# Editing a minibinder against a bacterial phosphohydrolase

The surface this binder covers on its target, a bacterial phosphohydrolase, is a patchwork of helices and loops. Arginines and acidic side chains lie beside exposed leucines and a phenylalanine. The binder, 63 residues long, meets them with two helices.

The target sequence: MSYITTFTGKHFDPIHPVPEKIDMKDIAHALSLICRANGHTRFFYSVAQHSITCCKEAKTRRLSNRIQLGCLLHDSSEAYMSDVTRPIKAKLTEYLKFEDHLQNMIWNHFISEPLSDTEKKAIFEIDDEMLSYEFIHLLPESISDDYKFILSRPTLEFINPTIVEDEFINLASGIHL

The starting binder: SEEIRRELIEAAREMLQALYQYRQARADAAKDKDGDKDDPSPETEFVAEMIKIVRKILRFLQQ

Folding the sequences together gives this model.
């Protein structure tokens, strides 16, 4: 039986995860240190920064606290499985299966009832549009015009990972379901 | 003019914000009923089309 050791010292098996070992402190810490776009952005831009921008966009759209927290946590499986580039991940059927299982487990752990299909659609719509926004600002690459639908229009800049980690935790604790 | 363009962009953003909120509020209300309604209502389809139209406006104005 294999496991990883998390920041809070838990032995976490990403193949057979258990909800009791999921911890917001571990998620925030790990995601603040994992780069987006496989590190090809102009400066370090973390998965946690992306998650925060998605959460704040949901707030700007005046969407529910469930959707805001859903956005904040939508990439949380990467705290335990790393981020794999999309062309490679598309060919890793078992990875996608473990990722989907773990992601839903994390969402269900922090959000009382499972997210509905319409709630997930809202979360992924924001994620896709924020991806486009991030690419044009961080990679000077226009992958679509969808960046034009972002309402919050965040300033995308380097932020010390410790500050990002603290903001992630503060947002999570401030969203009351 | 550039000022008028900026005003139109802001108006479209405010409309889009309201449409996102309205779409989700209708979805939340439908979830409170039993699950016998799988087909979208005419109102749900209208809101979806309005979002598409406002997004087209934003796409055009921000070229």
């Amino acid at each position: 039986m294999s496991y990883i050791t998390t920041f809070t010292g838990k032995h976490f098996d990403p193949i057979h995860p258990v909800p009791e070992k999921i911890d917001m402190k571990d998620i925030a810490h790990a995601l603040s240190l994992i780069c987006r776009a496989n590190g090809h952005t102009r400066f370090f831009y973390s998965v946690a920064q992306h998650s925060i921008t998605c959460c704040k966009e949901a707030k700007t759209r005046r969407l529910s606290n469930r959707i805001q927290l859903g956005c904040l946590l939508h990439d949380s499986s990467e705290a335990y499985m790393s981020d794999v580039t999309r062309p490679i991940k598309a060919k890793l059927t078992e990875y996608l299966k473990f990722e989907d299982h773990l992601q839903n487990m994390i969402w269900n752990h922090f959000i009382s009832e499972p997210l509905s299909d319409t709630e997930k659609k809202a979360i992924f719509e924001i994620d896709d549009e924020m991806l486009s926004y991030e690419f044009i600002h961080l990679l000077p690459e226009s992958i679509s015009d969808d960046y034009k639908f972002i309402l919050s229009r965040p300033t995308l800049e380097f932020i010390n990972p410790t500050i990002v980690e603290d903001e992630f935790i503060n947002l999570a604790s401030g969203i009351h379901l | 003019s550039e000022e008028i363009r900026r005003e139109l962009i802001e108006a479209a953003r405010e409309m889009l914000q309201a449409l996102y909120q309205y779409r989700q509020a209708r979805a939340d209300a439908a979830k409170d009923k039993d699950g016998d309604k799988d087909d979208p209502s005419p109102e749900t389809e209208f809101v979806a089309e309005m979002i598409k139209i406002v997004r087209k406006i934003l796409r055009f104005l921000q070229q």

Every structure and binding outcome here is computed, and none has been measured. Each step edits the best design so far, called the reference, and is compared with it.

## S41E and R55K

How do S41E and R55K affect binding? Negatively, the prediction says, so neither is kept.

Binder position 41 sits in a loop with no lasting target contact. On helix 2, R55 forms salt bridges with the target's E125 and E129 and rests against F149. Lysine keeps E129 and F149 but loses E125, though that need not be the cause of the drop.

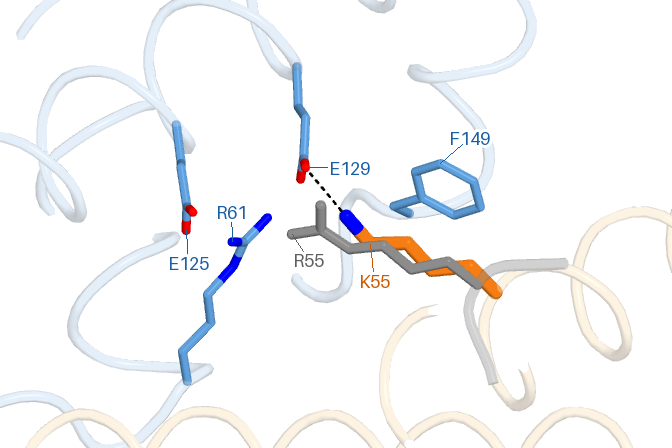
R55K near the target's R61, E125, E129 and F149, with the old side chain gray, the new one orange and target residues blue. Here and below, any dashes link polar atoms that lie close in one sampled model; some don't hold up in repeat predictions, and the text doesn't count them.

## R59I and Q62L

Does binding rise after R59I and Q62L? Yes, it is predicted to, and this becomes the reference.

On helix 2, R59 lies against the target's D145, K148 and F149, and both it and Q62 hydrogen-bond with K148. Now I59 touches just F149, while L62 leans on the target's R153. Greasy side chains plausibly suit the aromatic ring and the arginine's hydrocarbon stem, though the credit belongs to the pair.

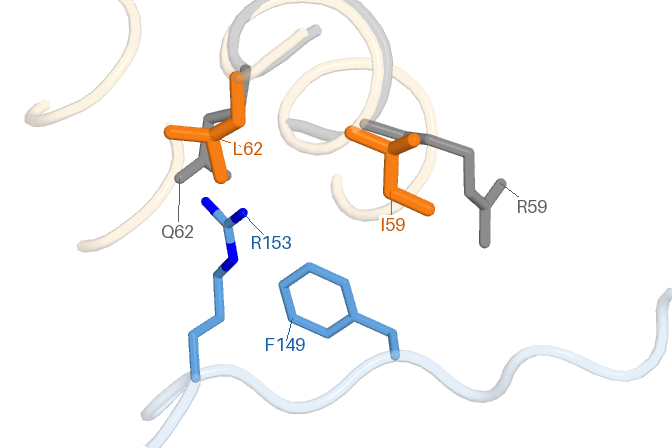
R59I and Q62L by the target's F149 and R153, with the old binder laid onto the new pose.

## D38E and P42A

Do D38E and P42A improve or worsen binding? They worsen it in the model and are dropped.

Neither binder position, 38 in the loop or 42 in helix 2, holds a target contact before or after. Elsewhere, the binder's Q24 loses a hydrogen bond to the target's T118 backbone. Removing proline may loosen the start of the helix, but that is a guess.

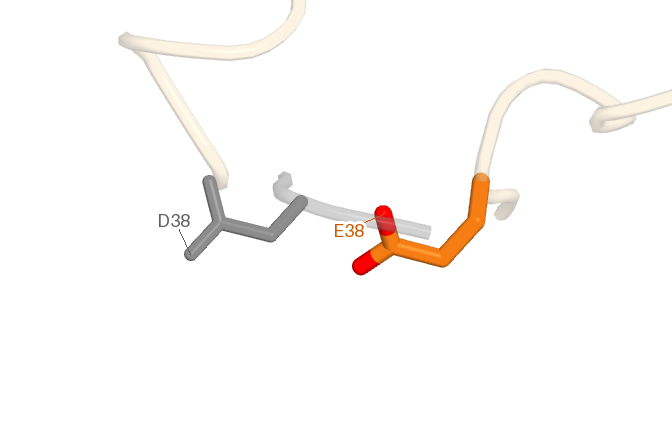
D38E, with the old binder laid onto the new pose and no target residue close enough to draw.

## R23H and R55W

Is there a binding penalty from R23H and R55W? Yes, a large predicted one, and the reference stands.

R23 on helix 1 pairs with the target's E125, and R55 with E129. The variant cannot be placed reliably on the target. Tryptophan is neutral and histidine mostly so, which probably leaves both glutamates without partners.

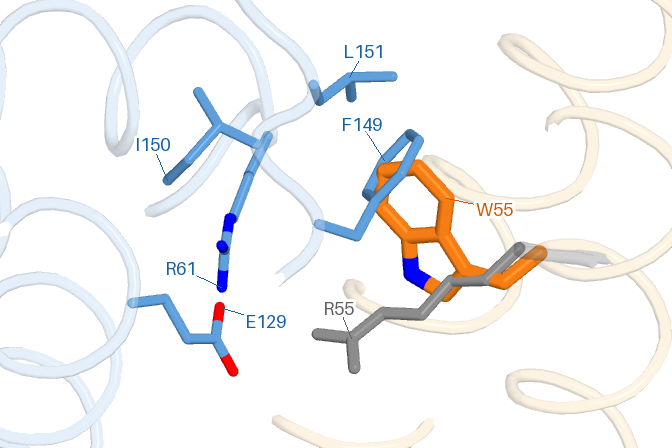
R55W overlaid on the earlier pose, near the target's R61, E129, F149, I150 and L151.

## L16I and Y20H

What do L16I and Y20H do to binding? Most likely great harm, so both are discarded.

On helix 1, L16 touches the target's F149 and Y20 lies against R61. No convincing pose survives the edits. Histidine offers the arginine a smaller ring, and isoleucine branches close to the helix backbone; either could upset the fit.

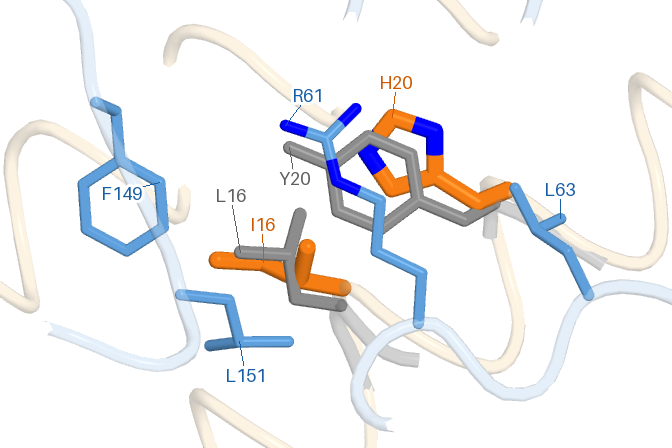
L16I and Y20H overlaid on the earlier pose, near the target's R61, L63, F149 and L151.

## R23T and D28S

Does binding go up with R23T and D28S? No, the prediction falls steeply, and we keep the reference.

The binder's R23 bridges to E125, and D28, further along helix 1, hydrogen-bonds to the target's T118. The variant has no dependable placement. Short, neutral replacements would give up the salt bridge and perhaps the hydrogen bond too.

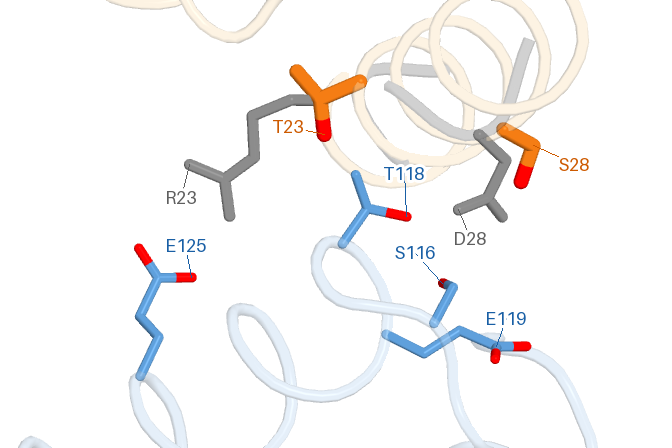
R23T and D28S overlaid on the earlier pose, near the target's S116, T118, E119 and E125.

## Q21E and Q24V

Are Q21E and Q24V a help or a hindrance? A severe hindrance to modelled binding, so neither stays.

On helix 1, Q21 hydrogen-bonds to the target's R62 backbone. Q24 touches L63 and I67 and bonds to the T118 backbone. The new side chains cannot donate hydrogen bonds, but with no trustworthy pose, the blame is hard to place.

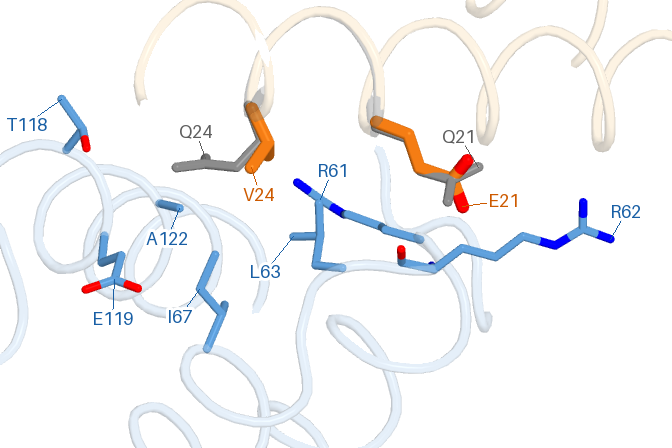
Q21E and Q24V overlaid on the earlier pose, near target residues including R62, L63, I67 and T118.

## K31E

Does K31E cost any binding? No, it brings a predicted bonus and joins the reference.

K31, on helix 1, only grazes the target's S116. Glutamate hydrogen-bonds to S116 and T118 and to the backbone of D117 and T118. A carboxylate accepts bonds from hydroxyls and backbone amides, which lysine cannot do, and this apparently outweighs the nearby negative charge of D117.

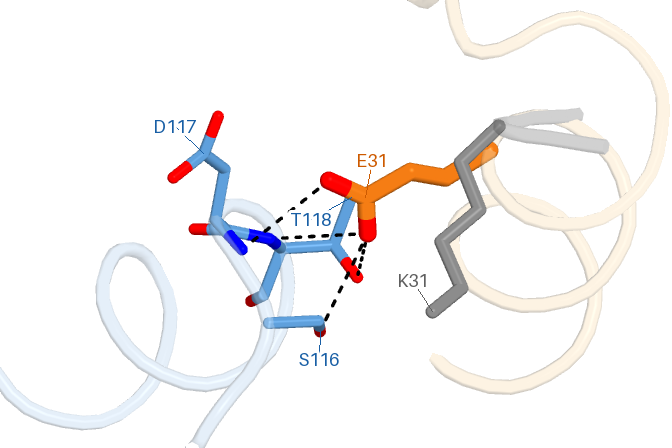
K31E beside the target's S116, D117 and T118.

## R13D and Q21E

What is the impact of R13D and Q21E? Negative, most likely, and the reference holds.

R13, on helix 1, touches the target's L151 and bonds to its backbone. Aspartate trades that for a salt bridge with R153. The binder's E21 still touches R62 but loses the backbone bond. The new charge pair seems insufficient to offset the other changes.

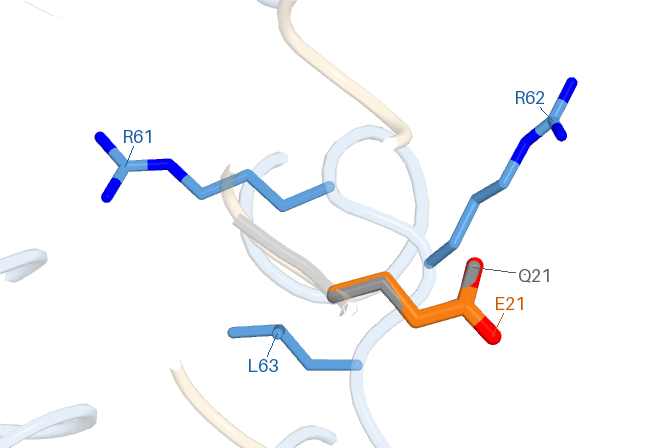
Q21E beside the target's R61, R62 and L63.

## Q21E

Does binding rise with Q21E alone? No, it is predicted to fall sharply, and the edit is rejected.

Glutamate next to the target's R62 sounds attractive, yet the variant finds no reliable pose. This edit alone is enough to do the damage. One possibility is that the charge is costly to bury where a neutral amide sits comfortably.

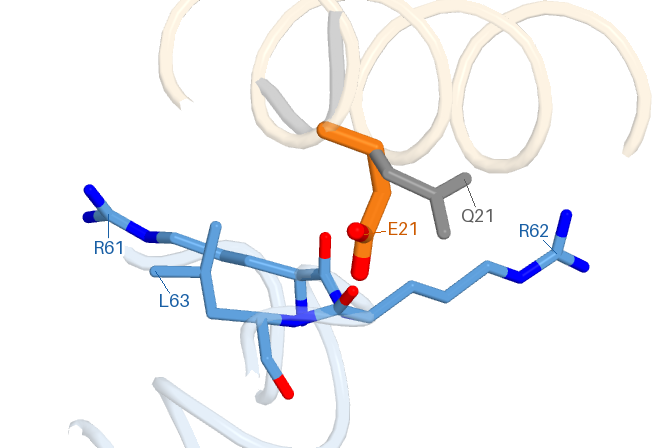
Q21E overlaid on the earlier pose, near the target's R61, R62 and L63.

## Q21E and R55K

Do Q21E and R55K together strengthen or weaken binding? They weaken it greatly in the model and are set aside.

The binder's E21 now forms a salt bridge with R62, and K55 reaches both E125 and E129. Meanwhile, hydrogen bonds from binder positions 13, 21 and 24 to the target's backbone disappear. Extra salt bridges evidently do not guarantee a better design.

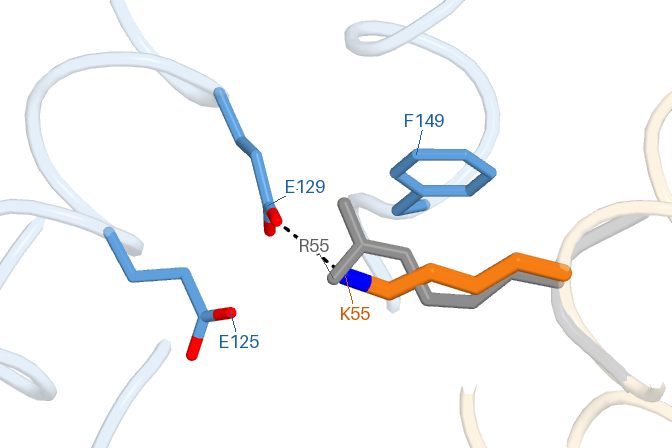
R55K by the target's E125, E129 and F149, with the old binder laid onto the new pose.

## Q24M and L62M

Any penalty from Q24M and L62M? None is predicted, and no bonus either, so the reference is unchanged.

The binder's M24 gives up L63 and the T118 backbone bond to lie across I67, T118, E119 and A122. M62 touches R153 as leucine does. The binder's D28 and E31 also lose hydrogen bonds, so broader packing may simply balance the polar losses.

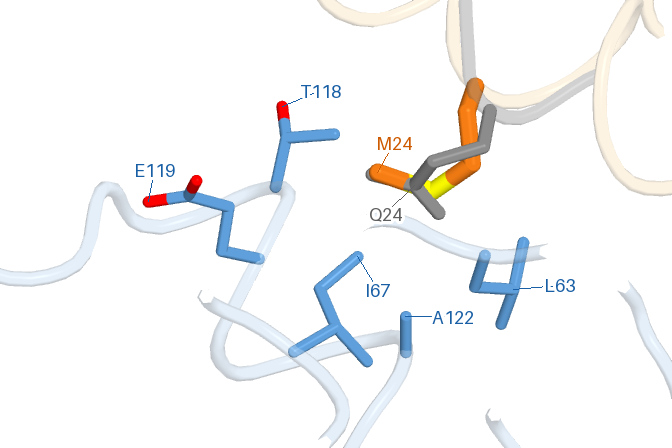
Q24M among the target's L63, I67, T118, E119 and A122.

## Q17T and K37S

How does binding respond to Q17T and K37S? Negatively, by the computation, and both are left behind.

Q17, on helix 1, hydrogen-bonds to the target's R62 and the T60 backbone. Threonine touches R61 and R62 but makes neither bond, perhaps for lack of reach. In the binder's loop, serine loses K37's contact with D117. A new salt bridge from the binder's E14 to R62 does not rescue the pair.

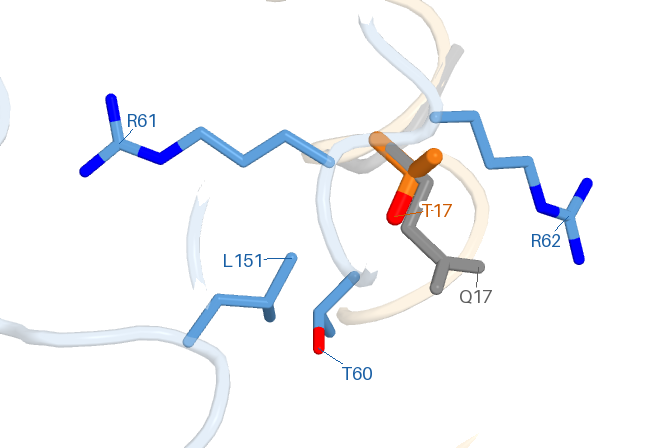
Q17T near the target's T60, R61, R62 and L151.

## A27L

Does A27L raise binding? No, the prediction stays about flat, and alanine remains.

Either side chain at this helix 1 position rests on the target's T118. Leucine seems to fit without finding new partners. The binder's Q21 loses its backbone bond to R62 here, so losing that bond cannot by itself explain the Q21E results.

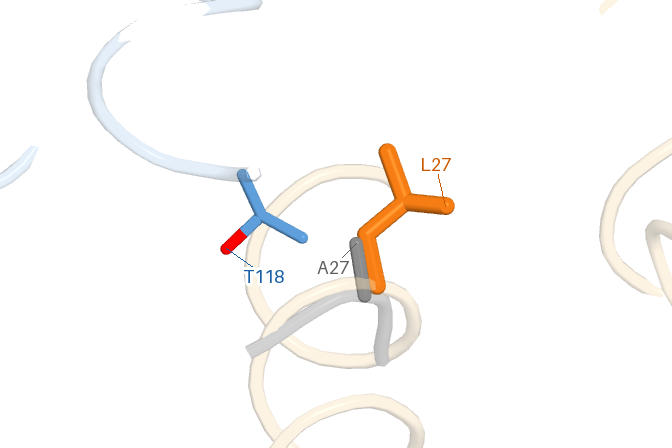
A27L against the target's T118.

## Q17M and R23Q

Is binding better or worse with Q17M and R23Q? Far worse, as modelled, so neither carries forward.

The binder's M17 touches R62 and L151 but lacks glutamine's hydrogen bonds. Q23 loses the E125 salt bridge and makes no lasting contact. The binder's E14 again pairs with R62, but the polar losses probably matter more.

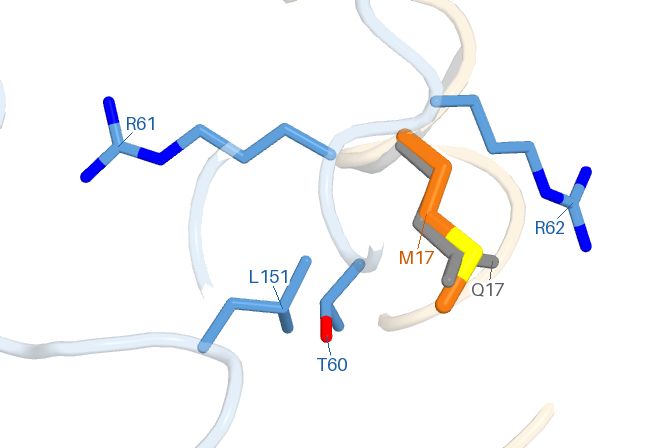
Q17M near the target's T60, R61, R62 and L151.

## R13F and L16A

Do R13F and L16A carry a penalty? None; they bring a predicted gain and form the new reference.

The binder's F13 gives up arginine's bond to the L151 backbone and settles against T60 and L151. One turn along, A16 touches L151, whereas leucine touches F149. A large ring and a small neighbor may fit well together around L151, though neither edit is tested alone.

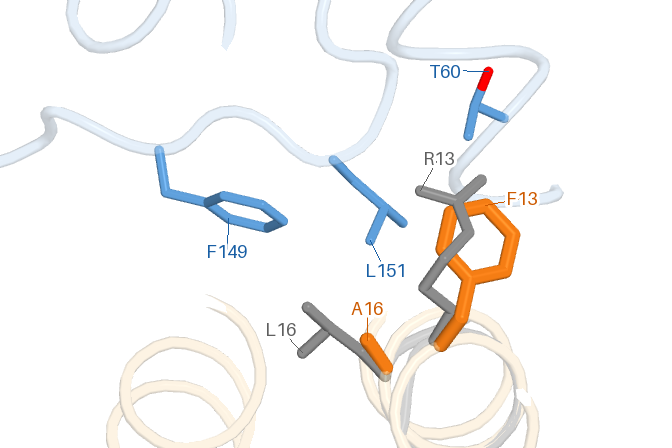
R13F and L16A near the target's T60, F149 and L151.

## A16L and Q21E

What effect do A16L and Q21E have? A strongly negative one, most likely, and the reference stays.

In the reference, the binder's A16 touches L151 and Q21 touches R62; the variant has no credible pose. Since Q21E alone does similar harm earlier, this says little about restoring leucine.

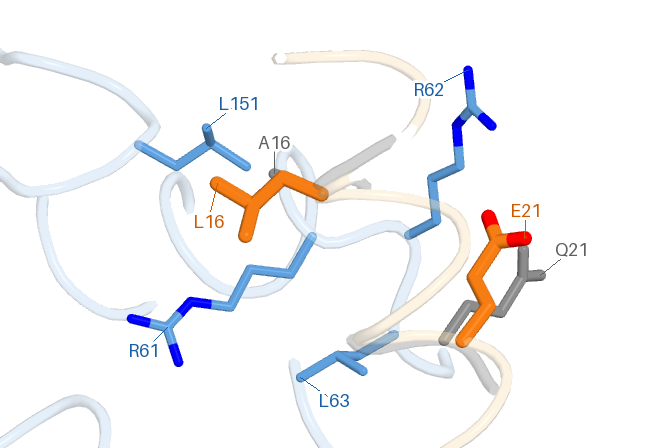
A16L and Q21E overlaid on the earlier pose, near the target's R61, R62, L63 and L151.

## What this target wants from a binder

The best design carries R13F, L16A, K31E, R59I and Q62L. It is predicted to bind far better than the start, with a confidently modelled interface.

Its sequence: SEEIRRELIEAAFEMAQALYQYRQARADAAEDKDGDKDDPSPETEFVAEMIKIVRKILIFLLQ

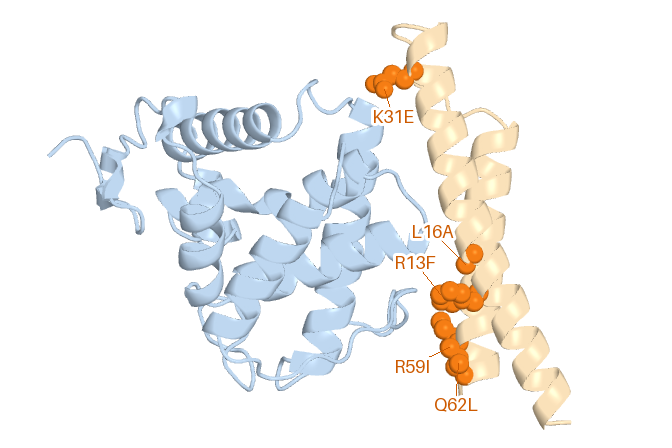
The final complex, with the target pale blue, the binder pale orange and side chains that differ from the start as orange spheres.

The predictions favor nonpolar side chains around the target's F149, L151 and R153: an aromatic ring at binder position 13 paired with a small residue at 16, and aliphatic residues at 58, 59 and 62. At position 31, they favor glutamate to accept hydrogen bonds from the target's S116 to T118 stretch.

They also favor keeping the binder's Q17 and Q21 beside the target's R62, Y20 against R61, D28 at T118, and arginines at 23 and 55 facing E125 and E129. Apart from Q21, that evidence comes from paired edits. Methionine at 24 and 62 and leucine at 27 appear tolerated, without benefit.

The clearest things to avoid are glutamate at binder position 21 and losing arginine at 23: every variant with either is predicted to bind worse. Even on this highly charged surface, a new salt bridge is not enough to recommend an edit.